# Side-chain changes in a minibinder against a DUF306 protein

The target is a DUF306 domain-containing protein from Samistivirus, or possibly one domain of it.

Target sequence: MDRISKTQLVGMVNRYIRAWENQGVSLTVKLQEGSRNMGVAYTLRMPDGSNAPGTTDGFLGWTRREAWDTLGSISRTLEDLSHMRTLQAESEAVYFKNDDGSVVGFEV

Starting binder sequence: MTEKEKIERMIEFNRRFAELLEIIIKSLGPEDPKQRKNWEKNKKQKEKSEKLIKKLEEALKKL

This is the structural model for those sequences.
Amino acid sequence: MDRISKTQLVGMVNRYIRAWENQGVSLTVKLQEGSRNMGVAYTLRMPDGSNAPGTTDGFLGWTRREAWDTLGSISRTLEDLSHMRTLQAESEAVYFKNDDGSVVGFEV
Amino acid sequence: MTEKEKIERMIEFNRRFAELLEIIIKSLGPEDPKQRKNWEKNKKQKEKSEKLIKKLEEALKKL
């Protein structure tokens, strides 16, 4: 019962797309499954054949679980970055208000 | 929280932030004209965080 469904995998692709959109990158990607008899490989590519950003040569993994984990890892990294941009912007505002060189932190 | 702890947390945050910025910088590349401004923005943010880390490290040594 711990298998990744096709619906779950597609959901993670959508999370990946949204995470890049939040970085200002609009994407269209194709999730591809290779031959079962020759070893299944999951790849993510742009319609023009180029590799989806953040992937290693478009490769996601040999199994649906591995592909799900890879997409999740990329998505979480981008989501963390989006959150940290908000925190950094708030820190800059506070930091620049102190002209004496003292450091005013931000909550992380 | 002590002044030392505040500075250490800011260093850790900025190191992690710079790490994540490098991932997107490498993913976008400067040669894509659609993404060049986005690439430049992220590179400048990473440079700013690196400068802040240096300043915080100097402050930590004075404690």

Every structure and binding effect described here was predicted by computation, not measured.

## Step 1: L20V

When the binder was edited by L20V, it was predicted to bind less strongly than the template (the best design so far, here the starting one). In the binder's first helix, L20 had rested against target D80 and L81. Valine kept L81 but touched T77 in place of D80. Being shorter and branched near the backbone, it probably filled this space less well, and leucine stayed.

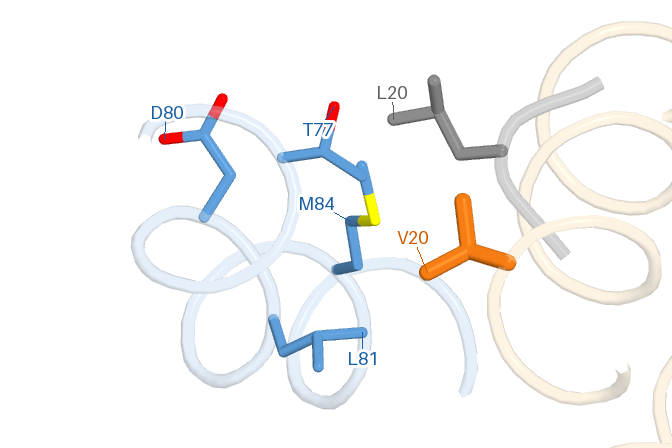
L20V near target T77, D80, L81 and M84, with the old side chain gray, the new one orange and target residues blue. Dashes in these pictures mark polar contacts in a single prediction; the text follows the consensus of the predictions, so the two can differ.

## Step 2: F17L and S27Q

The F17L/S27Q variant engaged the target less strongly than the template in the prediction and was dropped. Binder F17, in the first helix, had spanned target L81, M84, R85 and Q88, whereas leucine reached only M84 and Q88. Further along, binder Q27 kept serine's contact with target W20 and added P53. Losing the broad aromatic ring was the likelier cost, although the changes were not tested separately.

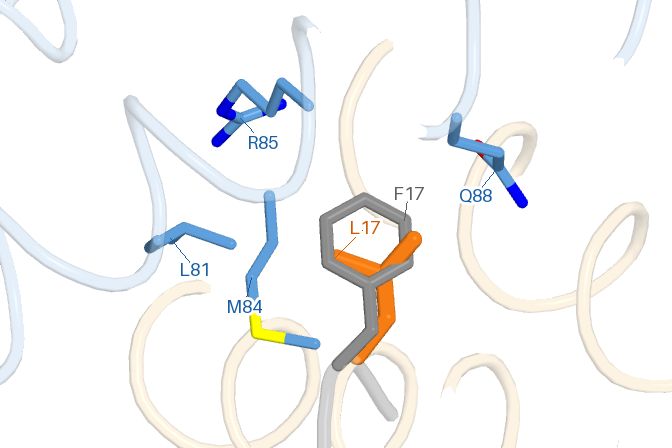
F17L with target L81, M84, R85 and Q88.

## Step 3: R9K and N38R

Under R9K and N38R, predicted binding was worse, so the template stood. Both original residues had hydrogen-bonded to the target's backbone: binder R9 to V108, and binder N38, in the second helix, to Q23. Lysine only grazed V108, and the new arginine lay against target G24 instead. Hydrogen bonds demand precise reach and direction, which these replacements apparently lacked.

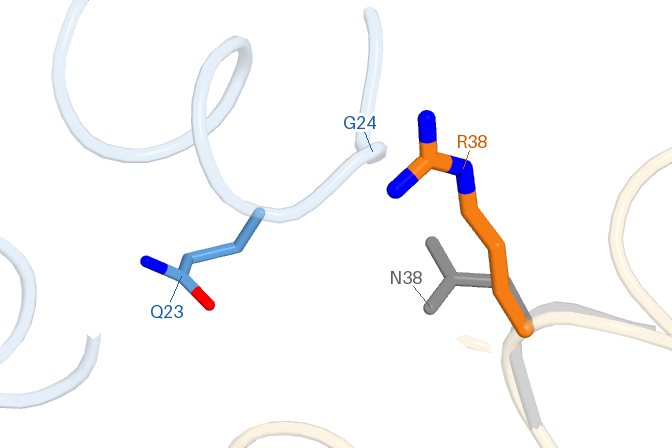
N38R near target Q23 and G24, with the old binder overlaid on the new pose.

## Step 4: M10F, F17L and L28A

Benchmarked against the template, the M10F/F17L/L28A variant ranked lower for predicted binding and was set aside. The binder shifted, and its position 10 moved from target V103 to E90, S91 and V94. Binder L17 again missed target L81 and R85, while A28 lost leucine's hold on target W20 and V25. Binder L20 and I24 also left target L81. New hydrogen bonds formed elsewhere but seemingly could not repay the lost hydrophobic packing.

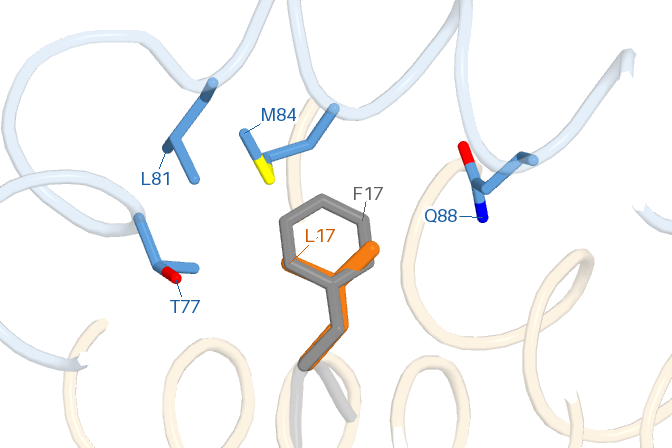
F17L among target T77, L81, M84 and Q88, with the old binder overlaid on the new pose.

## Step 5: L21W, S27F and L52F

With L21W, S27F and L52F, the binder was expected to bind far less strongly, and none was kept. Binder L21, S27 and L52 had touched target L81, W20 and Y95, respectively. The variant could not be placed reliably on the target. Crowding by the larger rings was plausible, but there were no dependable contacts to confirm it.

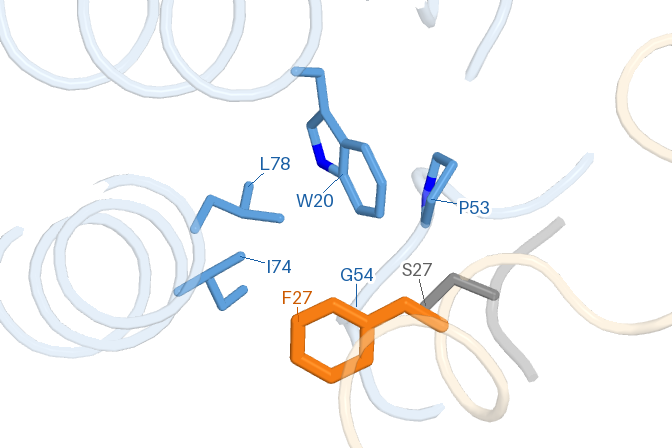
S27F with target W20, P53, G54, I74 and L78.

## Step 6: R16Y and K48E

The R16Y/K48E variant was modelled as engaging the target far less strongly than the template and was discarded. In the binder's first helix, Y16 preserved arginine's contact with target M84 and added a hydrogen bond to D80. In the second, K48 had formed a salt bridge with target E92, but glutamate found no lasting partner. Turning that attraction into possible repulsion was the more obvious suspect, though tyrosine could not be cleared.

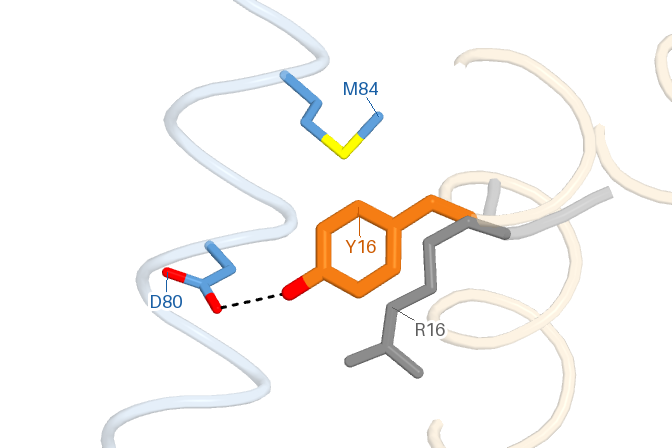
R16Y beside target D80 and M84.

## Step 7: K6F, R16F and S27Q

Under K6F, R16F and S27Q, predicted binding was better, and this variant became the template. Binder K6 had made no persistent contact, whereas phenylalanine met target F106. Binder F16 covered target T77 as well as M84, and binder Q27 extended from target W20 to V25 and P53.

The pose moved too, bringing binder M10 onto target S91 and taking binder L21 off target L81. Broader coverage of nonpolar surface probably helped, but no single change could claim the credit. Indeed, S27Q had also been part of the losing pair in step 2.

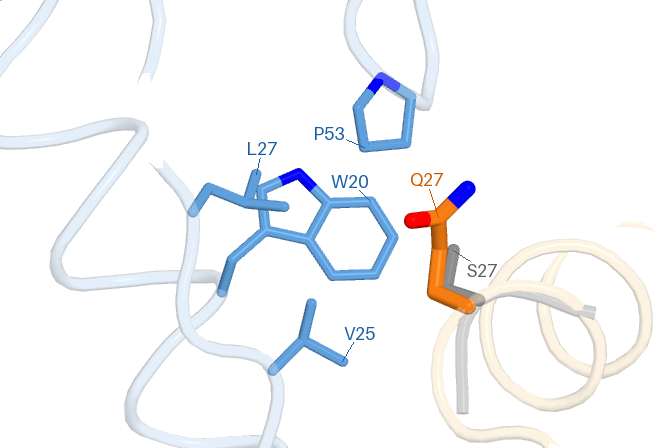
S27Q among target W20, V25, L27 and P53, with the old binder overlaid on the new pose.

## Step 8: F17S, L28T and K55V

Set against the new template, the F17S/L28T/K55V variant ranked far lower for predicted binding and was rejected. Binder S17 merely brushed target T77 and L81, giving up the ring's wide footprint. Binder T28 kept target G24 but lost V25, and binder V55 lost lysine's contact with target F96. The binder also slid, pulling its F13 off target Q88 and its F16 off target M84. Shortening these side chains together probably removed too much support.

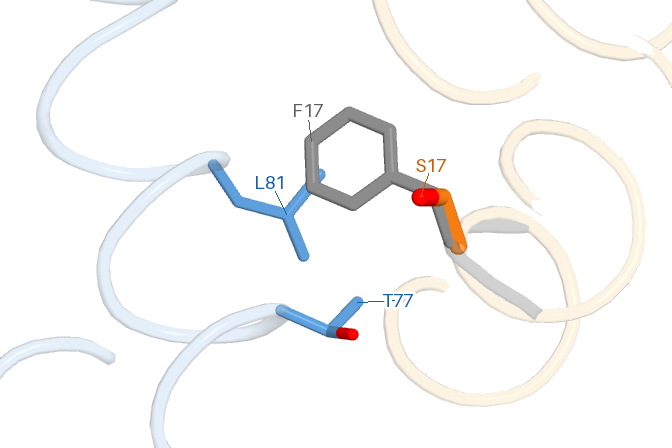
F17S near target T77 and L81, with the old binder overlaid on the new pose.

## Step 9: L56F

Once edited by L56F, the binder was predicted to bind more strongly, and the change entered the template. Late in the binder's second helix, L56 had touched target Y95, and phenylalanine reached both Y95 and F96. The first helix gained contacts too: binder E3 with target Y95, F6 with target S91 and M10 with target L87. This lone change accounted for the gain, probably because a flat ring suited the target's aromatic pair.

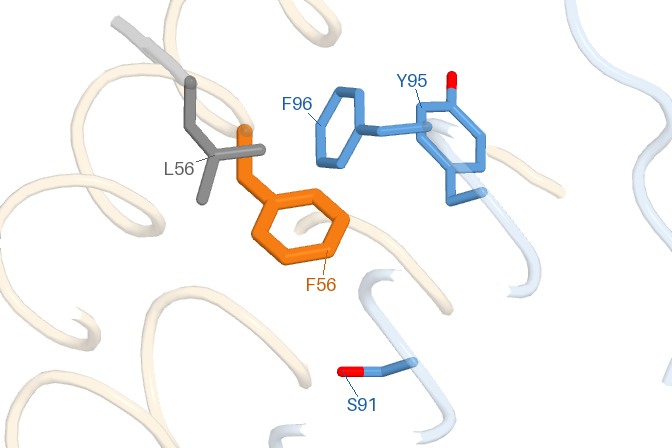
L56F with target S91, Y95 and F96.

## Step 10: M1F and F56H

In the prediction, the M1F/F56H variant held the target less strongly than the template, which was retained. At the binder's tip, M1 had only skimmed target F106 and V108, and phenylalanine made no stable contact. Binder H56 hydrogen-bonded to target S91 but gave up Y95 and F96, while binder K55 also left F96. As in step 9, the site seemed to reward a large nonpolar ring, though M1F may have contributed.

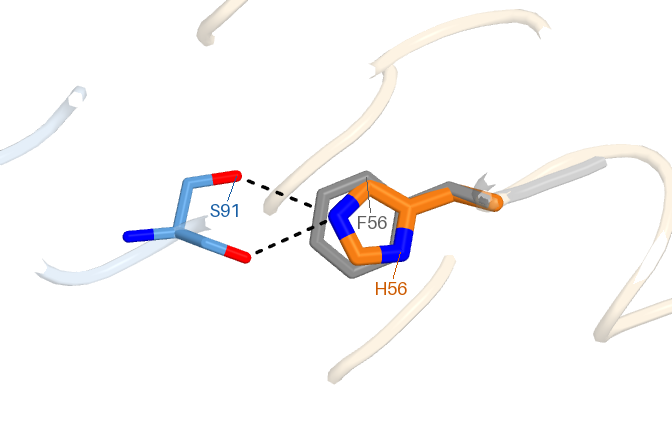
F56H near target S91, with the old binder overlaid on the new pose.

## Step 11: F17W, L28M and Q45R

Under F17W, L28M and Q45R, computed binding was far worse, and the template stayed. Binder F17 had occupied the patch around target L81 and M84, L28 had touched target G24 and V25, and Q45 had hydrogen-bonded to target R85 and Q88. No trustworthy pose emerged, leaving the cause open. Tryptophan may have been too bulky, or the new arginine may have been repelled by target R85.

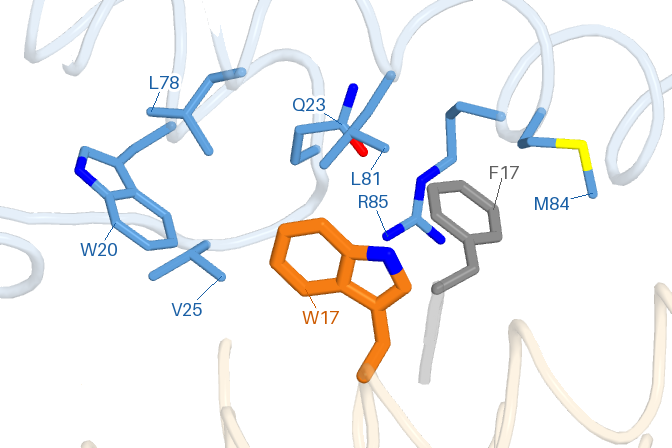
F17W with target W20, Q23, V25, L78, L81, M84 and R85.

## Step 12: E3F and F6R

Compared with the template, the E3F/F6R variant ranked lower for predicted binding and was not adopted. Early in the first helix, binder E3 had lain against target Y95 and hydrogen-bonded to it, whereas F3 touched target F96 instead. Binder F6 had nestled among target S91, Y95 and F106, but arginine scarcely reached V94. Binder I7 lost target Y95 as well. Moving the ring a turn along the helix apparently did not replace this cluster.

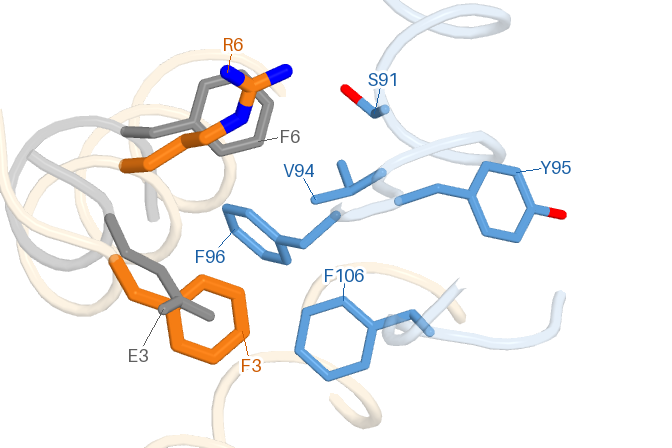
E3F and F6R with target S91, V94, Y95, F96 and F106.

## Step 13: I23F and K41S

Given I23F and K41S, the binder was expected to bind far less strongly, so both were dropped. Binder I23 had touched target W20, and phenylalanine added target V25, L27 and P53. Binder S41 removed a positive charge from beside target R85. Both looked favorable locally, so these contacts did not explain the large drop. One clue lay further away, where binder F6 lost target S91 and binder M10 lost target L87 and S91.

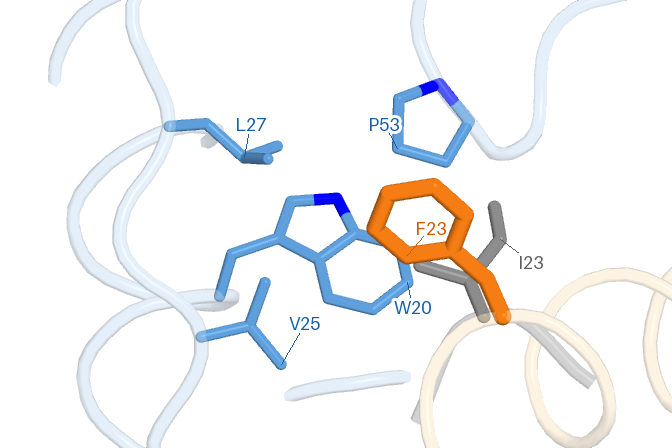
I23F among target W20, V25, L27 and P53, with the old binder overlaid on the new pose.

## Step 14: F6Y and M10F

The F6Y/M10F variant was predicted to engage the target less strongly than the template and was not kept. Binder Y6 lost phenylalanine's contacts with target S91, Y95 and F106. A turn away, binder F10 kept target S91 but lost methionine's contact with L87. The added hydroxyl may have fitted poorly, or the rigid ring at position 10 may have displaced its neighbor.

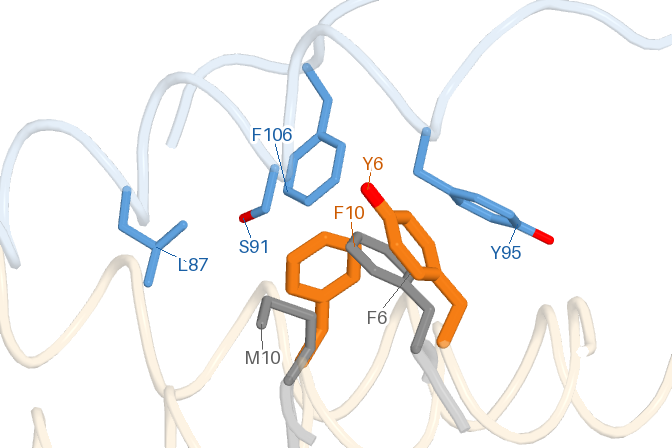
F6Y and M10F with target L87, S91, Y95 and F106.

## Step 15: S49D

Under S49D alone, predicted binding was far worse, and serine remained. In the binder's second helix, S49 had hydrogen-bonded to target Q88. With aspartate there, the binder had no convincing placement. A larger, charged group may have been hard to bury at this spot, particularly with target E92 in the vicinity, but no reliable structure showed this.

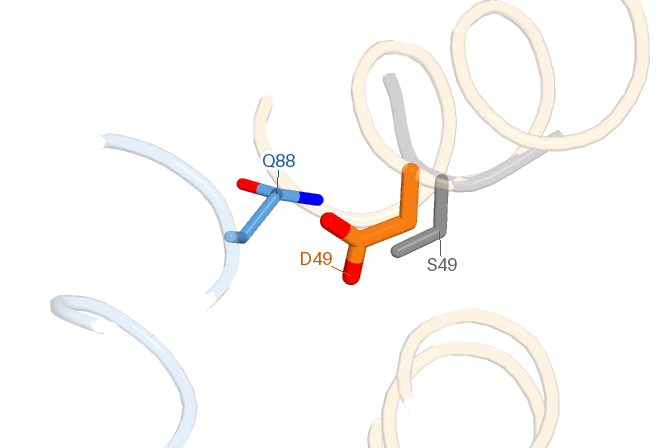
S49D near target Q88, with the variant overlaid on the earlier design's pose.

## Step 16: I23L and Q45D

Benchmarked against the template, the I23L/Q45D variant ranked higher for predicted binding and replaced it. Binder L23 kept target W20 and added P53. Binder D45 traded glutamine's side-chain hydrogen bonds to target R85 and Q88 for a salt bridge with R85, while keeping a backbone hydrogen bond with Q88. Binder F56 also gained target S91. Charge pairing and extra packing were both plausible benefits, and their shares were unresolved.

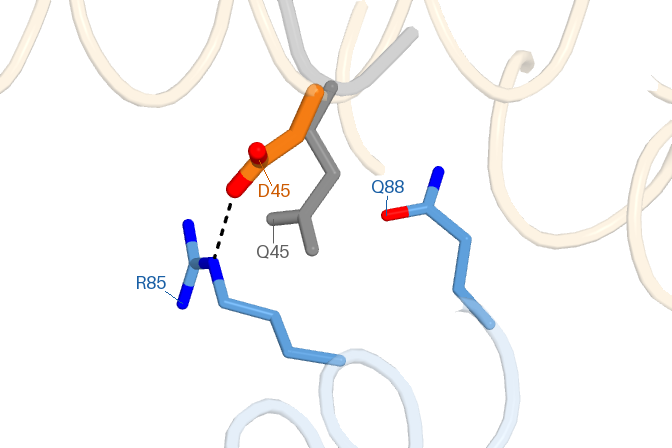
Q45D with target R85 and Q88.

## The resulting design

The best design overall carried K6F, R16F, I23L, S27Q, Q45D and L56F. It was predicted to bind far better than the starting binder, with a confidently modelled interface.

Final binder sequence: MTEKEFIERMIEFNRFFAELLELIIKQLGPEDPKQRKNWEKNKKDKEKSEKLIKKFEEALKKL

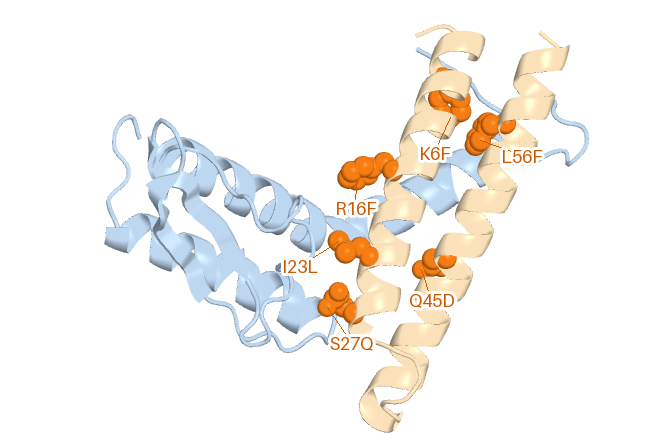
The whole final complex, with the target pale blue, the binder pale orange and side chains that differ from the start as orange spheres.

## What the predictions favored

The predictions favored a long hydrophobic face on the binder's first helix. Binder F13, F16, F17 and L20 covered the target helix from T77 to Q88. Leucine beat valine at position 20, and every variant that replaced F17 lost, though always alongside other changes. At one end, binder L23, I24, Q27 and L28 lay over the patch formed by target W20, V25 and P53. At the other, binder F6 and F56 met target Y95, F96 and F106, with flexible binder M10 alongside on target L87 and S91.

Along the second helix, the predictions favored matched polar partners: binder N38 for the backbone of target Q23, D45 for target R85, K48 for target E92 and a small, neutral S49 for target Q88.

The clearest things to avoid were valine at binder position 20 and aspartate at 49. Combined changes also argued against polar rings or charges at 6 and 56, glutamate at 48 and arginine at 45. Added bulk was no general remedy, since variants with new large rings at binder positions 10, 17, 21, 23, 27 or 52 all ranked lower for predicted binding.